Interviewer: An arginine on a helix of the bacterial flagellar protein FlbD faces several acidic side chains of our starting minibinder. Here are both sequences.

Target: MIQVKRLDGQEMILNAELIFSIQKTPDTLISFTTGERLMVKESLEDILSKVIDYRRHINAPLPHVVKEVLYEDQLPSPEAAAASPKEEL

Starting binder: SRLDRLISNLVIAILRFDREPSARNFRVVLRYARALVKEASPKTAALIKDLVRDMYEELKRIAAAGDEGGSVTREDIEELREEVRELLQ

Predicted starting complex, target first:
């Protein structure tokens, strides 16, 4: 799960696992395996950094917050469709 | 550009490794990481080296847990050792 900012300034969270490709045209274009496409303000290097940082977070011991209990609770439906719901599945 | 392609390909290689950790998928990460470390900003290069180190440690844990028939063998770990050391220097 990484946070990005769309060109209109609205922030959103996307599921990195659904990314099919990224390219610069000249803004950053993220293409998803669903066929959807998203233009974001972040650079390609920013996206790479966010993917690496997210990966490190899921491999680190979580502080108190999320790991105490396994839930099915997910993000709201639209973001959940892009999100990784799968830690327990 | 070449740099943009390397970044895009590395992102995709990272995501593929995370879906299916294996020596083969790690070698794809290494291929793009090695090229990109030479051309990326010092900050991005450092993140890529951290990524490679973390992935190699992950593969070592997988090899230790799955004695045989798994996606990663102890022989794989030995073959990768020098490639990883060269990149991290």
């Amino acid at each position: 799960m990484i946070q990005v900012k769309r060109l209109d300034g609205q922030e959103m969270i996307l599921n990195a696992e659904l990314i099919f490709s990224i390219q610069k045209t000249p803004d950053t274009l993220i293409s998803f395996t669903t066929g959807e496409r998203l233009m974001v303000k972040e650079s390609l290097e920013d996206i790479l950094s966010k993917v690496i940082d997210y990966r490190r977070h899921i491999n680190a011991p979580l502080p108190h917050v999320v790991k105490e209990v396994l839930y099915e609770d997910q993000l709201p439906s639209p973001e959940a469709a892009a999100a990784s719901p799968k830690e327990e599945l | 550009s070449r740099l943009d392609r390397l970044i895009s390909n590395l992102v995709i290689a990272i995501l593929r490794f995370d879906r299916e950790p294996s020596a083969r998928n790690f070698r794809v990460v290494l291929r793009y990481a090695r090229a990109l470390v030479k051309e990326a900003s010092p900050k991005t290069a450092a993140l890529i080296k951290d990524l490679v180190r973390d992935m190699y440690e992950e593969l070592k844990r997988i090899a230790a847990a799955g004695d045989e028939g798994g996606s990663v063998t102890r022989e794989d770990i030995e073959e990768l050792r020098e490639e990883v050391r060269e990149l991290l220097q």

What surrounds that arginine?

Designer: It is the target's Arg55, beside Arg56 and along the helix from hydrophobic Leu48, Val51 and Ile52. The binder's first and third helices cover this surface, and the first also reaches the strand carrying Ile22. Every structure and outcome here is a computational prediction, not a measurement. Each variant is compared with the reference, the best binder so far.

Interviewer: The binder's Val11 rests against the target's Ile22 and Leu48. Is V11I a neutral change?

Designer: No, it's predicted to be beneficial, and it becomes the reference. Ile11 keeps those contacts and adds the target's Ile47. The extra carbon probably fills spare room between strand and helix.

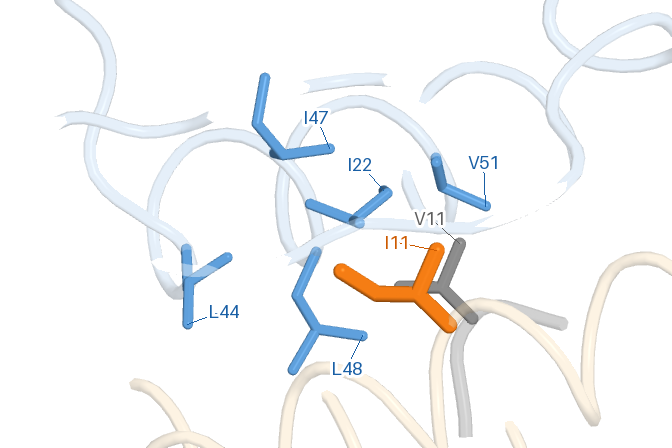
V11I near the target's Ile22, Ile47 and Leu48, with the old side chain gray, the new one orange and target residues blue. In every panel, a dashed line is a polar contact in that particular model; only those that persist from model to model count as bonds in the text.

Interviewer: What does L51E/E86R do to the strength of the complex? The binder's Leu51 touches the target's Ile52 and Arg55, while its Glu86 is outside the interface.

Designer: It strengthens the modelled complex, and both substitutions carry forward. Glu51 stays against Ile52 and forms a salt bridge with Arg55, although the binder's Asp50 loses its bridge to Arg56. Arg86 makes no lasting contact, so the new charge pair is the likelier cause, but it isn't tested alone.

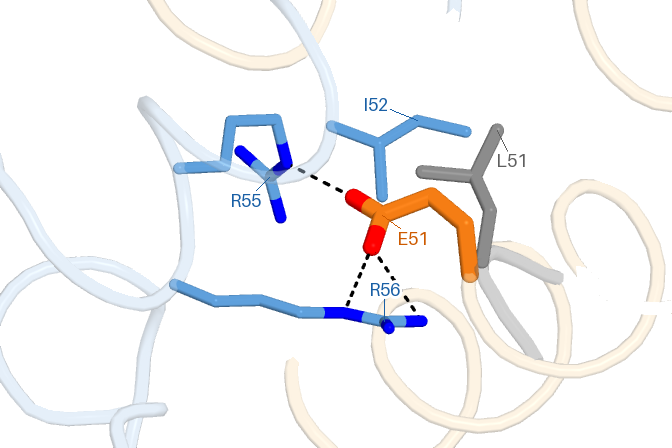
L51E beside the target's Ile52, Arg55 and Arg56, with the old binder laid onto the new pose.

Interviewer: In T44I/I48V/E68P, the binder's Thr44 grazes the target's Glu45 and Leu48, Ile48 leans on that leucine, and Glu68 is in a loop with no target partner. Does this improve binding, or is it a liability?

Designer: Neither; it's predicted to be neutral, so the reference stands. The binder repositions, with Ile44 against Glu45, Val48 hardly reaching Leu48 and Pro68 free of the target. Small gains and losses may cancel.

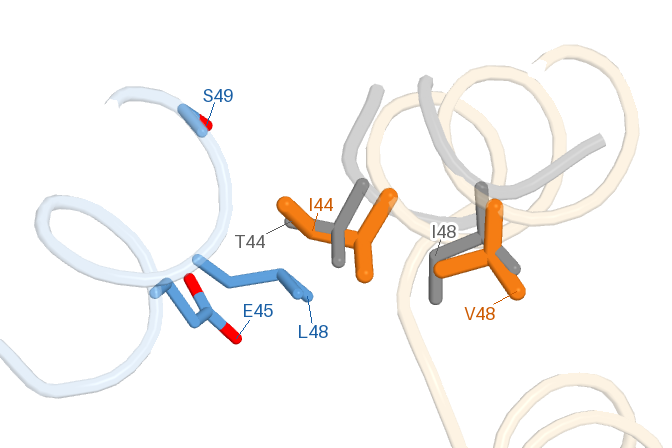
T44I and I48V near the target's Glu45, Leu48 and Ser49.

Interviewer: Is L10H/E51F/M55L neutral? The binder's Leu10 meets the target's Leu48, Glu51 pairs with Arg55, and Met55 lies along that arginine.

Designer: No, it's predicted to be severely detrimental. In a shifted pose, Phe51 touches Ile52 and both arginines but cannot form a salt bridge, Leu55 only brushes Arg55, and polar His10 sits against Leu48. Any of these could contribute.

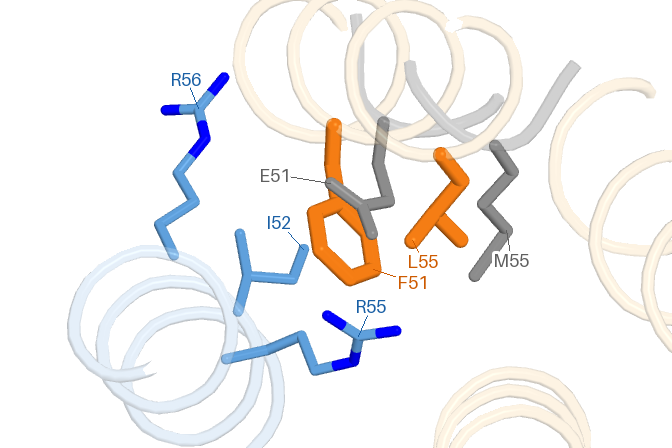
E51F and M55L beside the target's Ile52, Arg55 and Arg56.

Interviewer: The binder's Ile12 touches the target's Ser21, Asp50 skims Arg56, and Gln89 has no partner. What does I12Y/D50Y/Q89V do to the complex?

Designer: It greatly weakens the predicted complex. Tyr12 meets the target's Phe20 instead, Tyr50 and Val89 find no partner, and the binder moves, taking its Phe17 off Arg55. A ring may be too bulky beside the strand, though the other substitutions could share the blame.

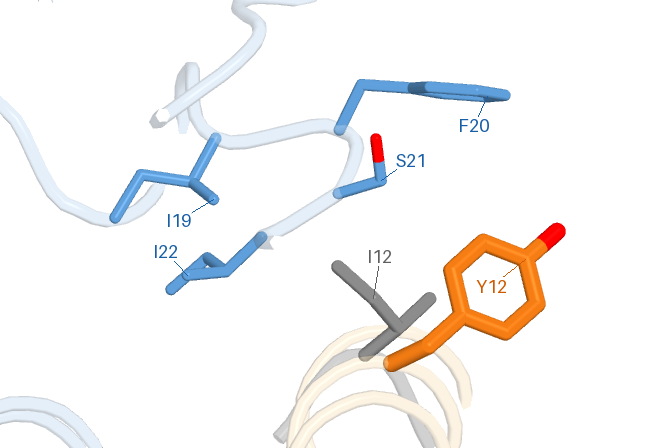
I12Y beside the target's strand at Phe20, Ser21 and Ile22.

Interviewer: Take I11E/E51D/R53Q. The binder's Ile11 sits among the target's Ile22, Ile47 and Leu48, Glu51 bridges to Arg55, and Arg53 grazes Lys86. Improvement or liability?

Designer: A large liability in the predictions. Asp51 keeps the salt bridge, and Gln53 loses only a marginal contact. Glu11 keeps the same neighbours and hydrogen-bonds to Leu48's backbone. I suspect that one most, since burying a carboxylate among hydrocarbons costs it favorable contact with water.

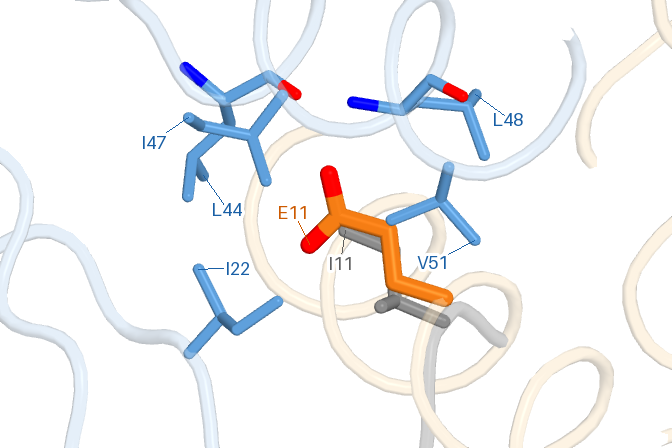
I11E among the target's Ile22, Ile47, Leu48 and Val51.

Interviewer: The binder's Ser41 and Asp50 lightly touch the target's Glu45 and Arg56, respectively. Is S41A/D50E neutral for binding?

Designer: Yes, it's predicted to be neutral and isn't kept. Ala41 loses its contact, while the longer Glu50 forms a salt bridge with Arg56. The binder's Asp54 already pairs with that arginine, so another partner may add little.

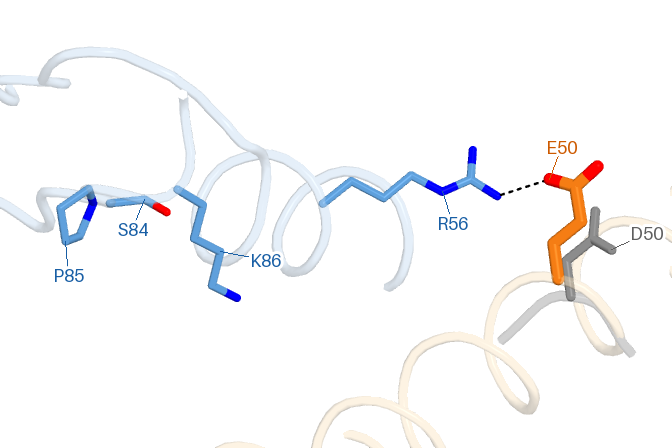
D50E near the target's Arg56, Pro85 and Lys86.

Interviewer: What does R53Q/E57H/E58V do to binding strength? The binder's Arg53 grazes the target's Lys86, Glu57 has no partner, and Glu58 bridges to Arg55.

Designer: It weakens predicted binding. His57 touches the target's Pro85 and hydrogen-bonds to its backbone, and Gln53 brushes Leu89. But Val58 cannot pair with Arg55, and that loss plausibly outweighs the new contacts.

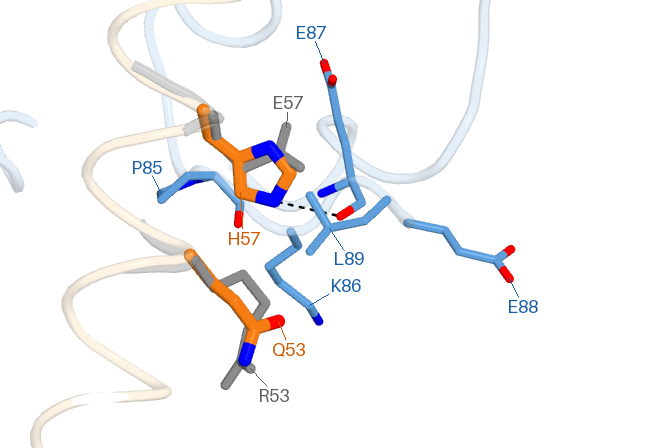
E57H and R53Q near the target's Pro85 through Leu89, with the old binder laid onto the new pose.

Interviewer: Does T44V help or hurt? The binder's Thr44 just reaches the target's Glu45 and Leu48.

Designer: Neither, as computed, so threonine stays. Val44 rests against Glu45. Valine has nearly threonine's shape, which suggests the hydroxyl contributes little here.

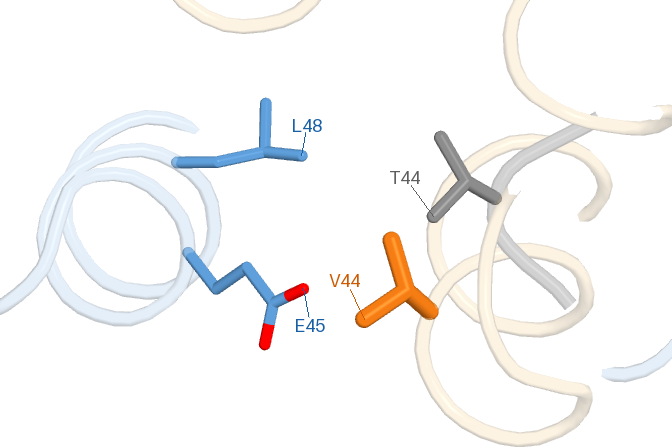
T44V beside the target's Glu45 and Leu48.

Interviewer: The binder's Leu15 nestles against the target's Ala16, Ile19 and Val51, and Leu47 against Ser49 and Ile52. Is L15F/L47M neutral?

Designer: No, it's expected to be highly detrimental. Met47 keeps leucine's partners, but Phe15 trades Ile19 for Glu17. The binder settles differently, pulling its Ile12 off Ser21 and its Phe17 off Arg55. The ring probably fits poorly, though methionine isn't cleared.

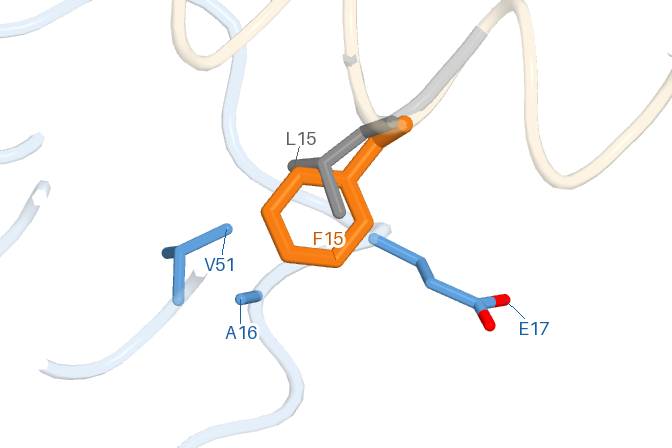
L15F near the target's Ala16, Glu17 and Val51, with the old binder laid onto the new pose.

Interviewer: The binder's Arg61 has no lasting contact with the target. What does R61T do to the complex?

Designer: Nothing notable in the prediction, and it isn't adopted. Thr61 makes no contact either, so this position seems peripheral.

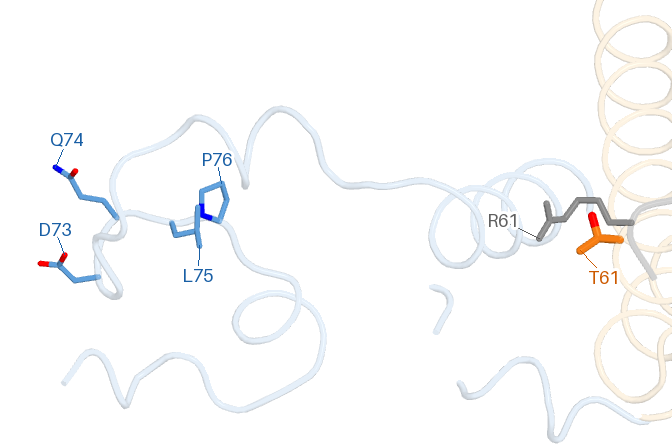
R61T with the target's Asp73, Gln74, Leu75 and Pro76.

Interviewer: L15W/E51Y replaces the binder's leucine against the target's Ala16, Ile19 and Val51, and its glutamate against Ile52 and Arg55. Does it improve binding, or is it a liability?

Designer: It's a major predicted liability. Trp15 reaches Tyr54 and Arg55 and hydrogen-bonds to Ala16's backbone, but leaves Ile19. The binder is displaced, Tyr51 scarcely meets the target, and Arg55 loses its bridges to binder positions 51 and 58. As with Phe15, the binder's Ile12 and Phe17 disengage, suggesting that a large ring at 15 upsets the first helix's fit.

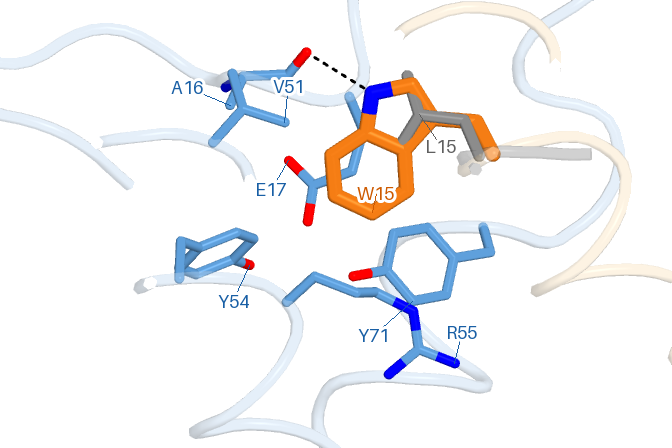
L15W near the target's Ala16, Glu17, Val51, Tyr54 and Arg55, with the old binder laid onto the new pose.

Interviewer: Is D18N/E57F/E82R neutral? The binder's Asp18 forms a salt bridge with the target's Arg55, while Glu57 and Glu82 are unengaged.

Designer: No, it's predicted to be beneficial, and all three enter the reference. Asn18 gives up the salt bridge but hydrogen-bonds to both Arg55 and the target's Glu17, as an amide can both accept and donate. Phe57 lies against Glu87 and Leu89 in the target's tail, whose backbone gains hydrogen bonds from the binder's Arg53 and Arg81. Arg82 has no partner. Either Asn18 or the tail contacts could explain the gain.

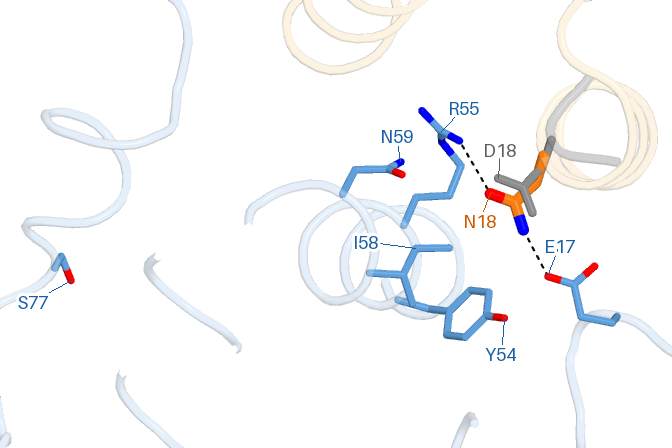
D18N near the target's Glu17, Tyr54 and Arg55.

Interviewer: The binder's Phe57 and Arg85 both touch the target's Leu89, and Phe57 also meets Glu87. What does F57E/R85N do to the complex?

Designer: It weakens it in the model. Neither new residue holds the target, and the binder's Arg53, Tyr56 and Arg81 lose contacts with the tail too. Asn18 is still present, so the tail seems to matter in its own right, though the two substitutions aren't separated.

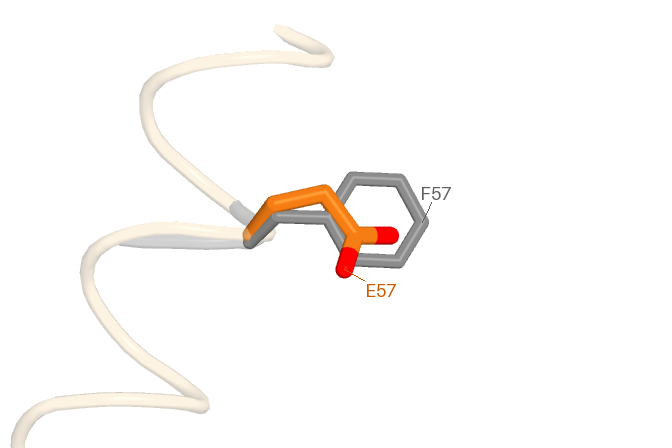
F57E with the old binder laid onto the new pose and no target residue near enough to draw.

Interviewer: Next is I7H/I11M/R19F. The binder's Ile7 covers the target's Leu44, Glu45 and Leu48, Ile11 meets Ile22, Ile47 and Leu48, and Arg19 grazes Glu17 and Ile19. Improvement or liability?

Designer: A severe liability for predicted binding. His7 loses Leu48, Met11 trades Ile47 for Val51, and Phe19 finds no partner. The binder's Ile48 also leaves Leu48, and Asn18 loses its hydrogen bond to Arg55. A disrupted hydrophobic centre is the likely cause.

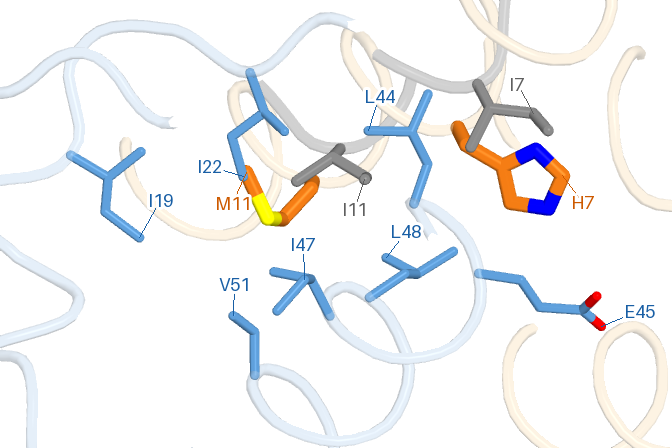
I11M and I7H near the target's Ile22, Leu44, Ile47, Leu48 and Val51.

Interviewer: Is R19Y/D54H neutral? The binder's Arg19 brushes the target's Glu17 and Ile19, and Asp54 bridges to Arg56.

Designer: Yes, it's computed as neutral, leaving the reference unchanged. Tyr19 has no partner, His54 rests against Arg56 without the bridge, and the tail contacts rearrange. As with Glu50, charge pairing at Arg56 seems to count for little.

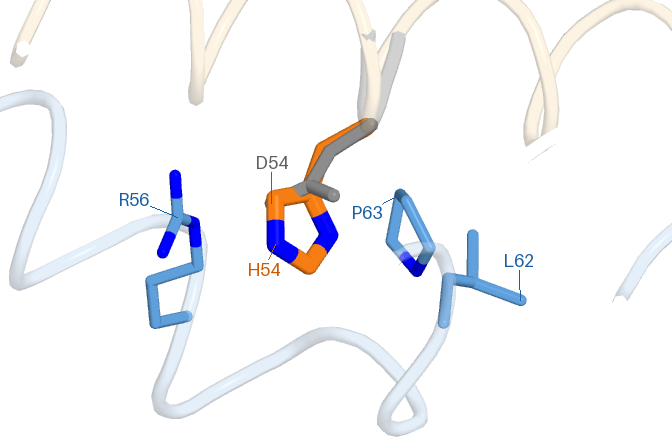
D54H near the target's Arg56, Leu62 and Pro63, with the old binder laid onto the new pose.

Interviewer: The binder's Thr73 is in a loop, clear of the target. What does T73S do to binding strength?

Designer: Nothing notable is predicted, so it isn't kept. Ser73 is also clear of the target, as one would expect from so small a change.

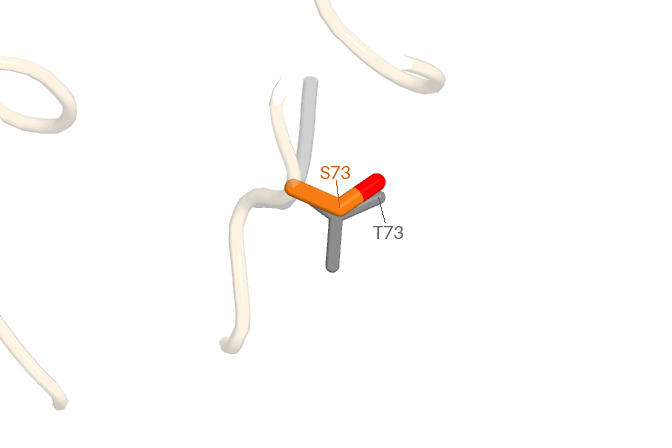
T73S, with no target residue close enough to draw.

Interviewer: The binder's Ile48 leans on the target's Leu48. Does I48V alone improve binding, or is it a liability?

Designer: Neither in the prediction, and isoleucine stays. Val48 hardly reaches the leucine, and the binder's Arg81 loses its hydrogen bond to the tail. The binder's Ile7, Leu10 and Ile11 probably cover Leu48 well enough.

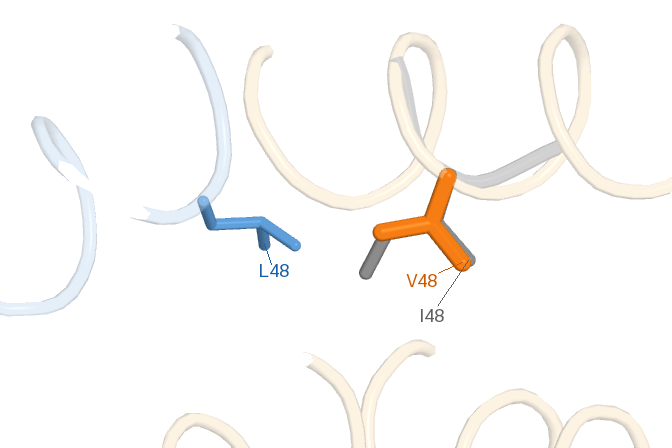
I48V beside the target's Leu48.

Interviewer: Which design comes out best overall?

Designer: The one carrying V11I/D18N/L51E/E57F/E82R/E86R. It is predicted to bind far better than the start, with a confidently modelled interface.

Final binder: SRLDRLISNLIIAILRFNREPSARNFRVVLRYARALVKEASPKTAALIKDEVRDMYFELKRIAAAGDEGGSVTREDIEELRREVRRLLQ

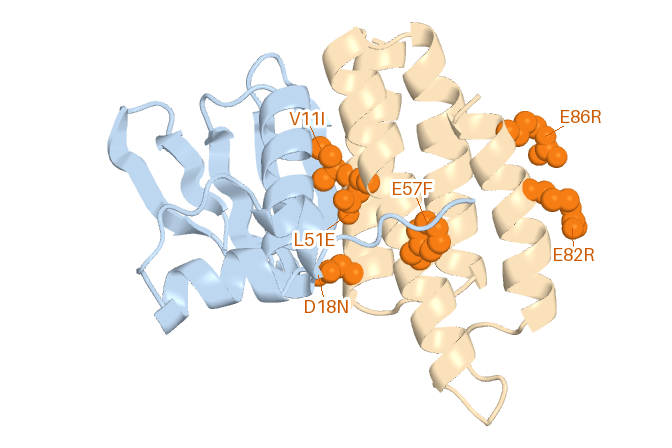
The final complex, with the target pale blue, the binder pale orange and side chains that differ from the start as orange spheres.

Interviewer: So what does this target want from a binder?

Designer: The predictions favor branched hydrophobic side chains at binder positions 7, 10, 11 and 15, over the target's Ile19, Ile22, Leu44, Ile47, Leu48 and Val51. Isoleucine at 11 is the only gain shown in isolation. Around the target's Arg55, they favor glutamates at binder positions 51 and 58, with asparagine at 18 linking it to Glu17. Binder Phe57, with arginines at 53, 81 and 85, appears useful for holding the target's tail, although contacts with a likely flexible terminus deserve caution.

Modest changes at binder positions 44 and 48 matter little, as does charge pairing with the target's Arg56. The predictions argue against polar or charged residues in the hydrophobic centre, aromatic rings at binder positions 12, 15 and 51, and removing the glutamates that face Arg55, though each of those warnings comes from variants with several substitutions.